Designing a minibinder against a clostridial AbiEii/AbiGii family toxin

How does a small protein recognise a surface where oily side chains, charged groups and exposed backbone lie side by side? Covering hydrocarbon is generally favourable, but a polar group stripped of water needs a new partner. This is the problem posed by our site on a nucleotidyl transferase AbiEii/AbiGii toxin family protein from Clostridia.

The target sequence: MLDNLFRRAFRIIDASGIPEDEWAFGGGTVVALRFRHRESVDVDVFLSDAQLLTLLSPRLNEEAAAMTGDYVEMPHFVKLRFPEGEIDFIIAPCLTEICRERGTFVNREAWVETPEEIVIKK

The starting binder, 94 residues long: NNLFLKLYLKLSNKSRPEVIQEAKKLLKKVKAFFKRAEKSGESKNSHQIRILRVLYRQFKKKLRRAEKSKQVSDLEALLDMHVSVQSLFQEILQ

Predicted starting complex, target first:
């Protein structure tokens, strides 16, 4: 279930053309996988620049449009709803000095928030 | 007055061929800007120029699709990208 959400996120982001260094998975997603009930599964993707957010909306993203018609688009986030859970694209500044590290998600590397960054944003 | 809303309304009152022609004109201006920015070397707006390149590539993609498709949604996507590109471009040129 969660693996499918990561695969959807990668396809949508790839279609958007957003460079790898402009986005990261929210570290809370990893913590939720280990310690939380599966029924509350979300994948959080943080973006560095608000001007890129619209490229992830079904209005402009053909992969997102093909996958769902159930979404919320606001100035600071885009939420996509799927049968297996939600993907949230959120504008979030880096609050700590080193806010990202490499992680592996469904055999693919991507940036993820460090534990320190996750704690401060809570 | 939201710049996005103003530009969207202005462009949406135009015919499909006019929208496509306006998009081509903007793409040409932005392409010329990229060439000038490359020649100058250092740019104080280097991050914003990186973002503009991402938007520019998507804008070109939406333009090609709108030229081949009669779907209203493809024209709406082109209008959205036009406003986004123009807004950032104007900000950089200030």
């Amino acid at each position: 279930m969660l693996d499918n959400l990561f695969r959807r996120a990668f396809r949508i982001i790839d279609a958007s053309g957003i460079p790898e260094d402009e986005w990261a998975f929210g570290g809370g997603t990893v913590v939720a996988l280990r310690f939380r009930h599966r029924e509350s599964v979300d994948v959080d993707v943080f973006l560095s620049d608000a001007q890129l957010l619209t490229l992830l909306s079904p209005r402009l993203n053909e992969e997102a449009a093909a996958m769902t018609g159930d979404y919320v688009e606001m100035p600071h986030f885009v939420k996509l709803r799927f049968p297996e859970g939600e993907i949230d694209f959120i504008i979030a500044p880096c609050l700590t000095e080193i806010c990202r590290e490499r992680g592996t998600f469904v055999n693919r590397e991507a940036w993820v928030e460090t534990p320190e960054e996750i704690v401060i944003k809570k | 007055n939201n710049l996005f809303l103003k530009l969207y309304l202005k462009l949406s009152n135009k015919s499909r061929p006019e929208v496509i022609q306006e998009a081509k004109k903007l793409l040409k201006k932005v392409k010329a800007f990229f060439k000038r920015a490359e020649k100058s070397g250092e740019s104080k707006n280097s991050h914003q120029i990186r973002i503009l390149r991402v938007l520019y590539r998507q804008f070109k993609k939406k333009l090609r699709r709108a030229e081949k498709s009669k779907q209203v949604s493809d024209l709406e996507a082109l209008l959205d990208m036009h406003v986004s590109v123009q807004s950032l471009f104007q900000e950089i040129l200030q």

The binder meets the target with its third and fourth helices. Every structure, and the effect of every replacement, comes from computation rather than measurement. Each design is built on and compared with the best so far, called the baseline.

Problem. In binder helix 3, R50 forms salt bridges with target D21 and E22, I51 rests against target D49 and L52, and L55 meets the target's own L55. Assume R50L, I51M and L55K are introduced. Is binding predicted to drop?

Solution. Yes, it is predicted to drop steeply, so the baseline stays. L50 only grazes target E22, M51 adds contact with that residue, and K55 hydrogen-bonds to target Q51, which binder L88 no longer touches. The lost salt bridges and leucine pairing probably outweigh these gains.

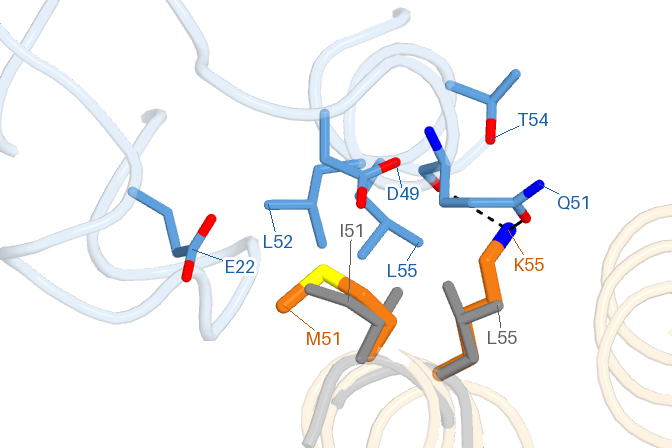
I51M and L55K near target E22, D49, Q51, L52 and L55, with old side chains gray, new ones orange and target residues blue. The close-ups each come from a single predicted structure, whose polar contacts are dashed; the description keeps to bonds found in a majority of the models.

Problem. Binder K28, in helix 2, has no lasting target contact, Q48 in helix 3 brushes target D49 and Q51, and D80 in helix 4 pairs with target R59 and touches L60. How would K28A, Q48P and D80E change engagement?

Solution. Predicted engagement is about the same, and none is kept. A28 and P48 make no stable contact, while E80 holds both of aspartate's partners, suggesting that either acid can reach them.

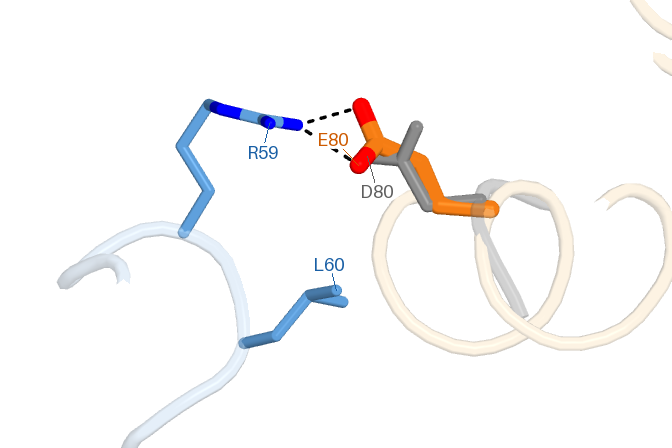
D80E beside target R59 and L60.

Problem. Binder K70 lies in a loop off the interface, D80 meets target R59 and L60, and L88 in helix 4 leans on target Q51. Does a design with K70P, D80E and L88D improve on the baseline?

Solution. No, predicted binding is on a par, and the baseline stands. P70 stays out of contact, E80 keeps the salt bridge, and D88 hydrogen-bonds to target Q51, now also touched by binder I51. A polar contact may compensate for the leucine's packing.

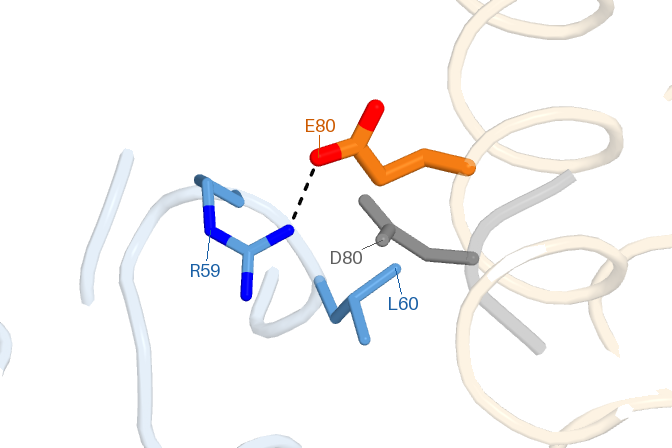
D80E with target R59 and L60.

Problem. Binder M81, in helix 4, lies against target L55 and L60. Does M81L retain, exceed or fall short of the baseline's binding?

Solution. It is predicted to retain it, and is not adopted. L81 reaches only target L60, so methionine's extra reach seems dispensable.

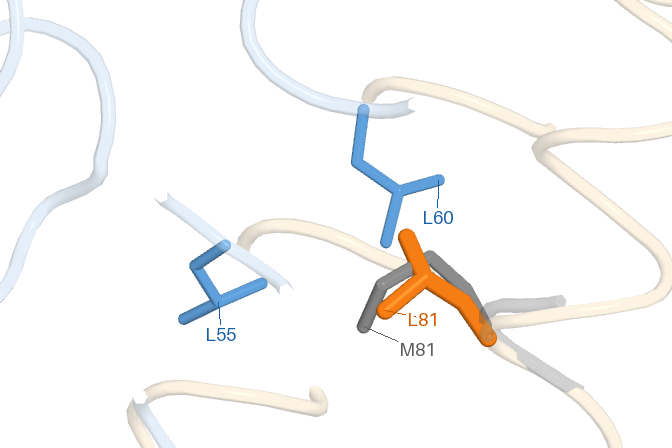
M81L beside target L55 and L60.

Problem. Binder R50 bridges to the target's acidic pair, D21 and E22. What is the effect of R50K on binding?

Solution. Positive, by prediction, and this becomes the baseline. K50 keeps both salt bridges and also settles against target P19 and E22. Lysine's slimmer tip may let its hydrocarbon stem lie closer while delivering the same charge.

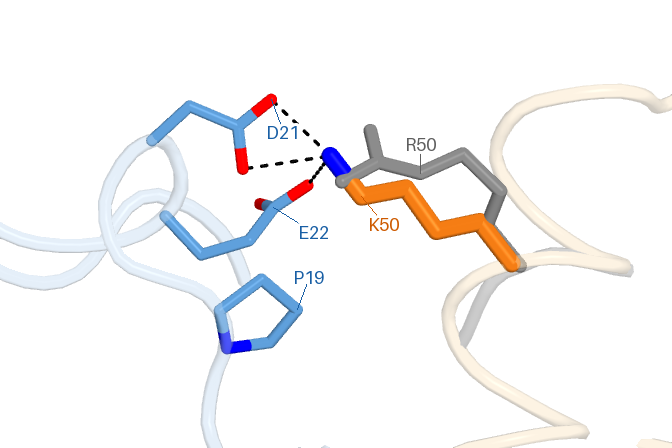
R50K beside target P19, D21 and E22.

Problem. Binder V54, in helix 3, nestles against target P19 and L52. Could V54T cost the binder some grip?

Solution. Yes, the modelled grip loosens, so valine stays. Threonine has a similar shape and touches the same residues, but swaps a methyl for a hydroxyl, which is probably costly to bury among nonpolar neighbours.

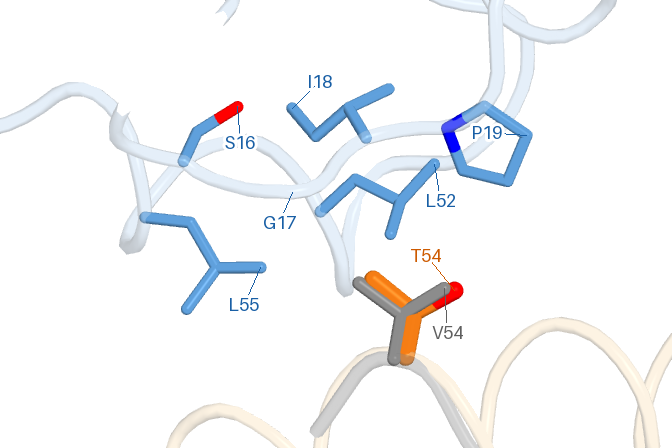
V54T near target I18, P19, L52 and L55.

Problem. Binder S46, in helix 3, has no regular partner on the target. Assume S46A is introduced. Is binding predicted to drop?

Solution. No, it is predicted to stay level, and the baseline is unchanged. Alanine finds no partner either, so the hydroxyl appears unimportant to the interface.

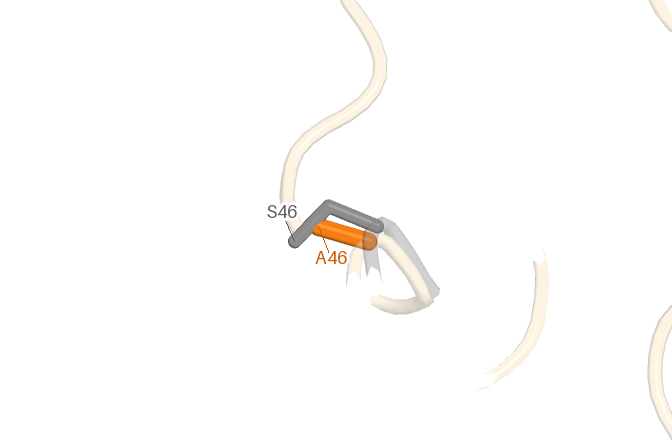
S46A, with no target residue close enough to draw.

Problem. Binder H47, in helix 3, hydrogen-bonds to target E22 and touches D49. In helix 4, D80 meets target R59 and L60, while Q90 is off the interface. How would H47R, D80E and Q90I change engagement?

Solution. They leave computed engagement much as it was, and are set aside. R47 forms a salt bridge with target E22 and a hydrogen bond with target S48, E80 keeps its partners, and I90 has none. One set of polar contacts apparently substitutes for another.

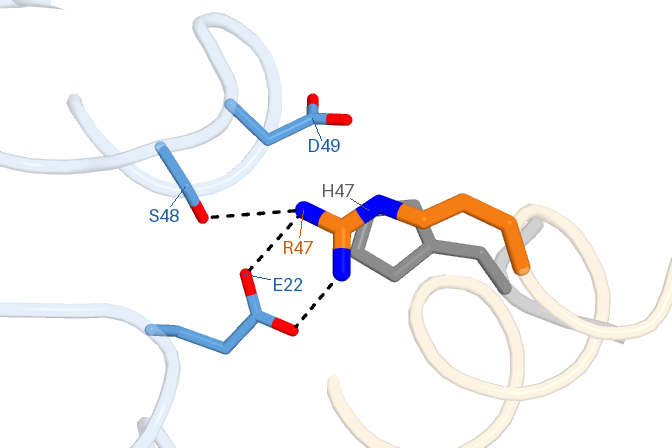
H47R beside target E22, S48 and D49.

Problem. Binder K50 engages target P19, D21 and E22, V54 touches target P19 and L52, and M81 touches target L55 and L60. Do K50R, V54F and M81L improve on the baseline?

Solution. No, predicted binding declines sharply, and the design is dropped. It cannot be placed reliably on the target, so its contacts are unknown. Yet it differs from the earlier, harmless M81L design only by V54F, which singles out phenylalanine. The ring is probably too large for valine's space.

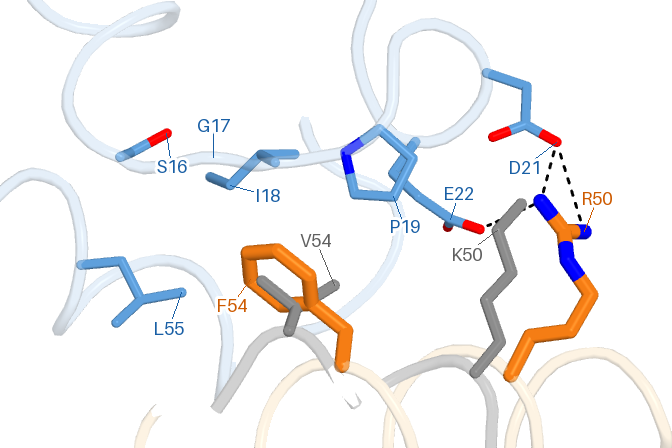
V54F and K50R near target S16, P19, D21, E22 and L55.

Problem. With lysine at binder position 50, M81 still meets target L55 and L60. Does M81L in this setting retain, exceed or fall short of the baseline's binding?

Solution. It retains the predicted binding, and methionine stays. Leucine again touches only target L60, which appears sufficient.

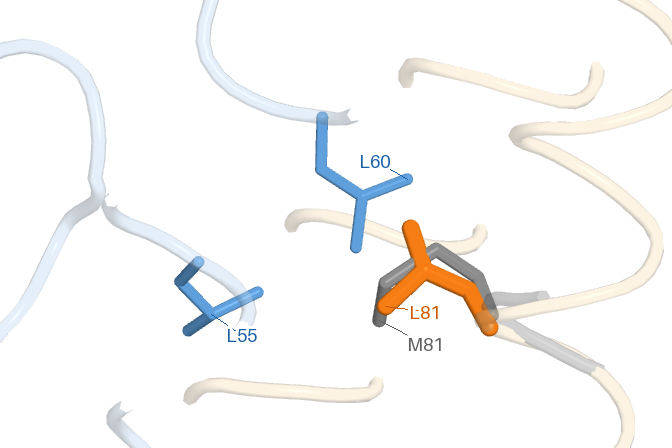
M81L with target L55 and L60.

Problem. Binder K62, in helix 3, lies against target L60, hydrogen-bonds to its backbone and pairs with target E62. In helix 4, A77 skims target R59 and L60, and D80 engages both. Could K62R, A77F and D80E cost some grip?

Solution. Yes, the predicted grip loosens greatly, and all are discarded. R62 keeps the polar links but loses the packing, F77 presses on target R59 and L60, and E80 holds its partners. Binder R65 gains a bridge to target E62, while L88 leaves target Q51. Since D80E is tolerated elsewhere, suspicion falls on crowding by F77 or a poorer fit of R62.

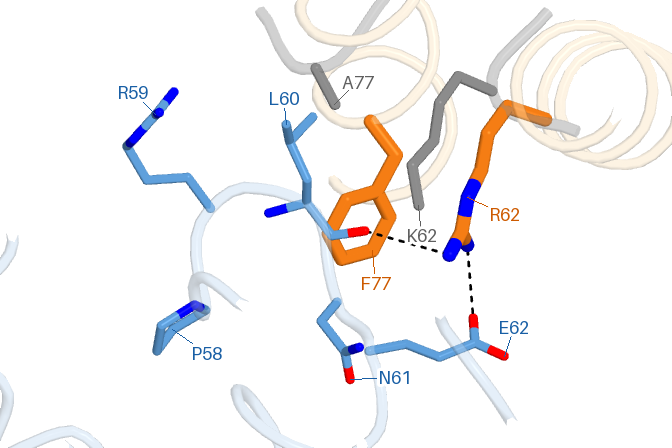
K62R and A77F near target R59, L60 and E62.

Problem. Binder I51 touches target D49 and L52, K61 in helix 3 forms a salt bridge with target E62, and L88 touches target Q51. What is the effect of I51L, K61V and L88I?

Solution. Negative, and strongly so in the prediction, so the baseline holds. L51 and I88 keep their partners, but V61 loses contact. The missing lysine charge is a plausible cause, although binder R65 now pairs with target E62 and the altered branching at 51 and 88 may also matter.

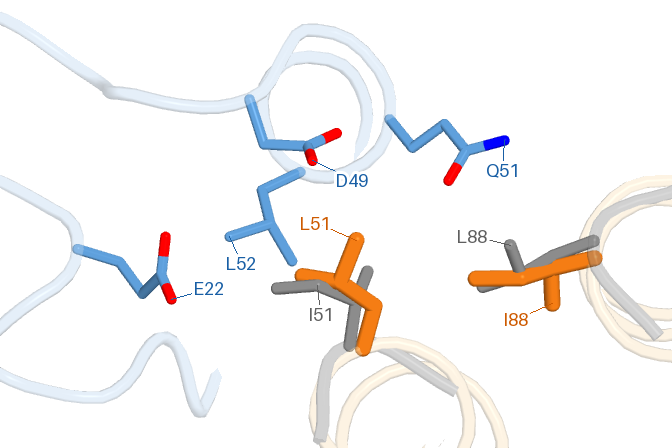
I51L and L88I near target E22, D49, Q51 and L52.

Problem. Binder H47 meets target E22 and D49, and I51 meets target D49 and L52. Q58, also in helix 3, hydrogen-bonds to the backbone of target A15 and S16 and touches target S16 and L55. Could H47K, I51N and Q58Y cost some grip?

Solution. Yes, a great deal is predicted to go, and none is retained. No trustworthy arrangement of the complex emerges. Asparagine may be too polar for isoleucine's place, and tyrosine may fail to reproduce glutamine's backbone bonds, but the effects cannot be separated.

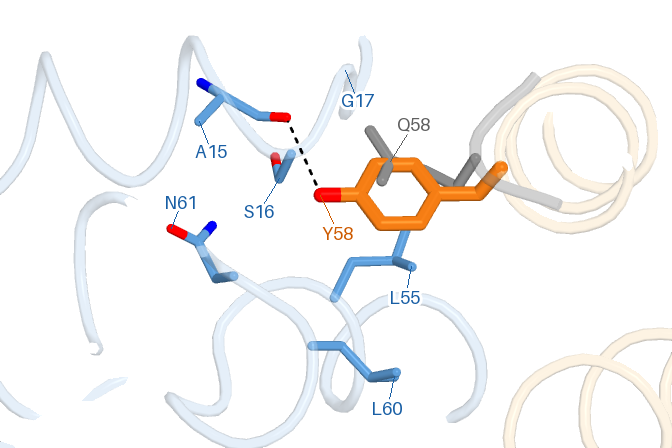
Q58Y near target A15, S16, L55 and L60.

Problem. Binder A32 sits in helix 2 without lasting target contact. Assume A32P is introduced. Is binding predicted to drop?

Solution. No, it is predicted to stay level, and alanine remains. P32 is likewise off the interface, though binder I51 picks up target Q51. Proline usually strains helices, so this result is no assurance about folding stability.

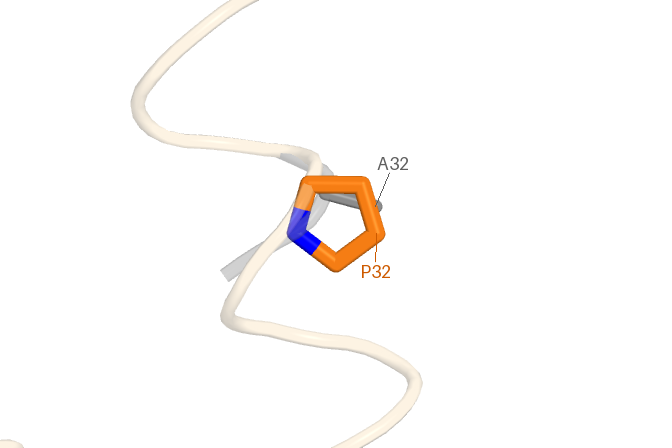
A32P, with no target residue near enough to show.

Problem. Binder Q48 brushes target D49 and Q51, K50 engages target P19, D21 and E22, and E91 in helix 4 grazes target Q51. How would Q48K, K50N and E91I change engagement?

Solution. They greatly weaken predicted engagement, and the baseline stays. None of the new residues holds a contact. Short, neutral asparagine probably cannot serve the target's acidic pair, echoing the design containing R50L, though neither change is tested alone.

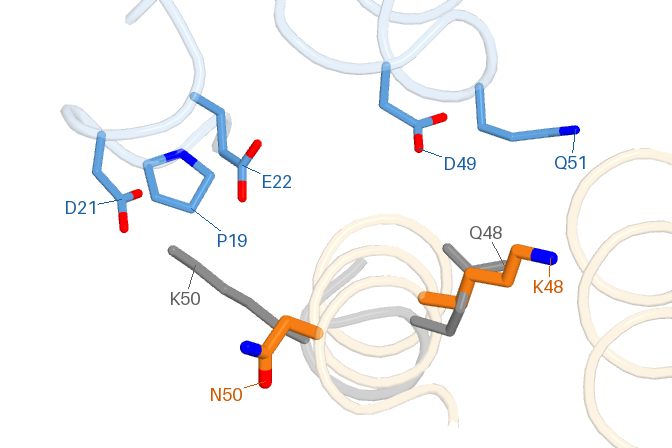
K50N and Q48K near target P19, D21, E22, D49 and Q51.

Problem. Binder L9, in helix 1, is off the interface, binder L55 touches target L55, and M81 touches target L55 and L60. Do L9A, L55F and M81L improve on the baseline?

Solution. Yes, predicted binding improves, and all three enter the baseline. F55 spreads across target Q51, T54 and L55, L81 touches target L60, and A9 makes no contact. Binder H47 gains a hydrogen bond to target D49, K61 gains one to the backbone of target A15, and I51 reaches target Q51. Meanwhile, V54 leaves target L52 and L88 leaves target Q51. With M81L neutral alone, the ring's broader coverage is a likely explanation, but a contribution from L9A cannot be excluded.

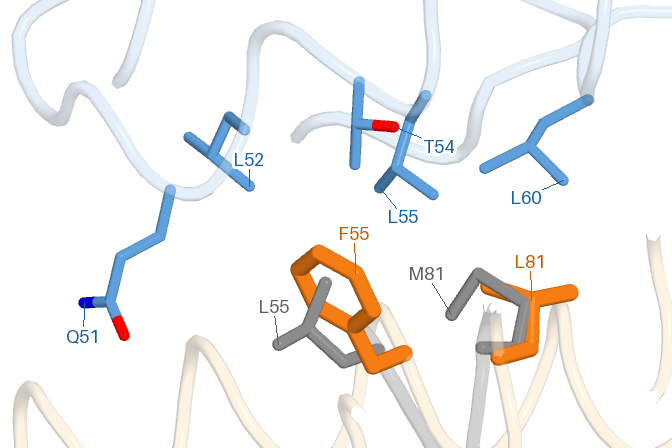
L55F and M81L near target Q51, L52, T54, L55 and L60.

Problem. Binder I51 now touches target D49, Q51 and L52, K61 bonds to target A15 and E62, and D80 meets target R59 and L60. Does a design with I51A, K61E and D80N retain, exceed or fall short of the baseline's binding?

Solution. It is predicted to fall far short, and is rejected. With no dependable model of the complex, we can only reason from chemistry: alanine removes packing surface, glutamate may repel target E62, and asparagine offers target R59 no charge.

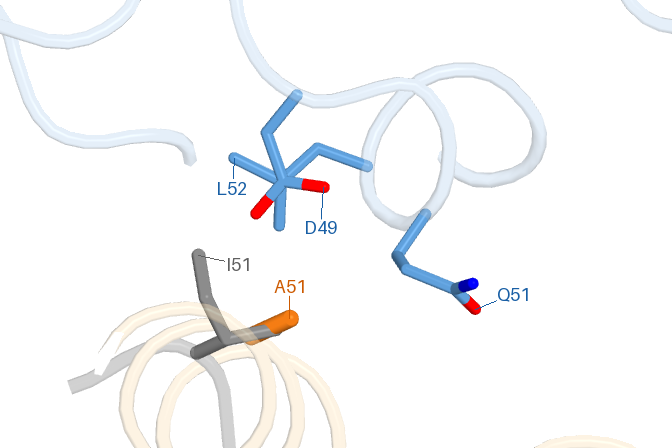
I51A beside target D49, Q51 and L52.

Problem. Binder F55 covers target Q51, T54 and L55, K62 engages target L60 and E62, and D80 meets target R59 and L60. What is the effect of F55L, K62R and D80N?

Solution. Negative, by prediction, so the baseline remains. Binder L55 reaches only target L55, R62 keeps only the backbone bond to target L60, and N80 meets target R59 with a hydrogen bond in place of a salt bridge. Reduced packing and charge pairing may both contribute, despite some contacts gained elsewhere.

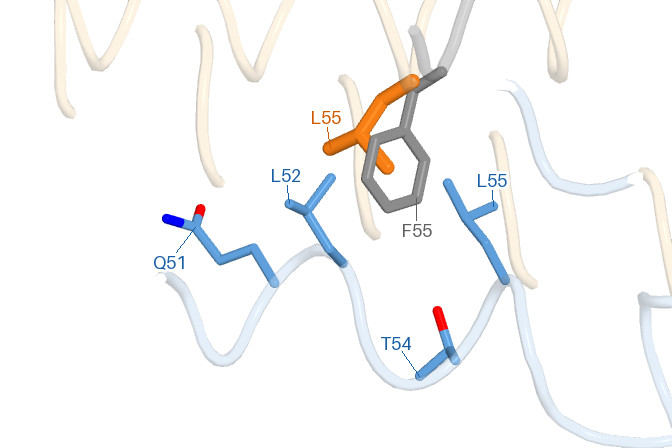
F55L beside target Q51, L52, T54 and L55.

The best design overall carries L9A, R50K, L55F and M81L, and is predicted to bind better than the start.

Its sequence: NNLFLKLYAKLSNKSRPEVIQEAKKLLKKVKAFFKRAEKSGESKNSHQIKILRVFYRQFKKKLRRAEKSKQVSDLEALLDLHVSVQSLFQEILQ

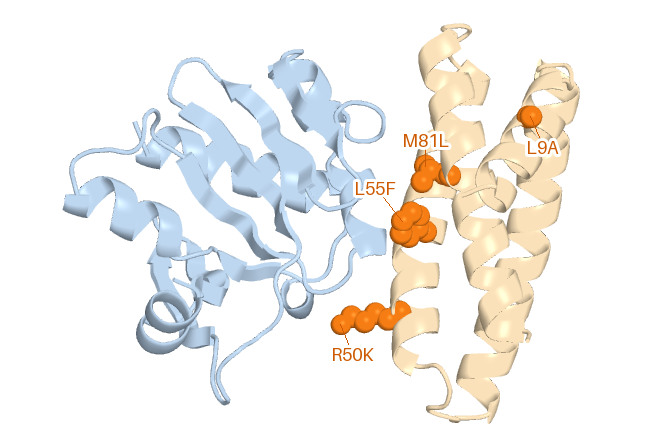
The final complex, with the target pale blue, the binder pale orange and side chains that differ from the start as orange spheres.

What, then, does this target want? The predictions favor a helix 3 with a nonpolar middle and positive charges on either side. Binder position 50 does best with lysine facing target D21 and E22. The middle has isoleucine at 51, compact valine at 54 and, on less direct evidence, phenylalanine at 55. The best design also keeps H47 for target D49, Q58 for the target's exposed backbone, and K61 and K62 for target E62. On helix 4, either acid at 80 suits target R59, and methionine or leucine at 81 suits target L60.

The predictions argue against threonine or a bulky ring at binder position 54. Designs also fare worse when they remove the positive charge at 50 or 61, replace I51 or Q58, or carry K55, R62, F77 or N80, though these warnings all come from combined replacements.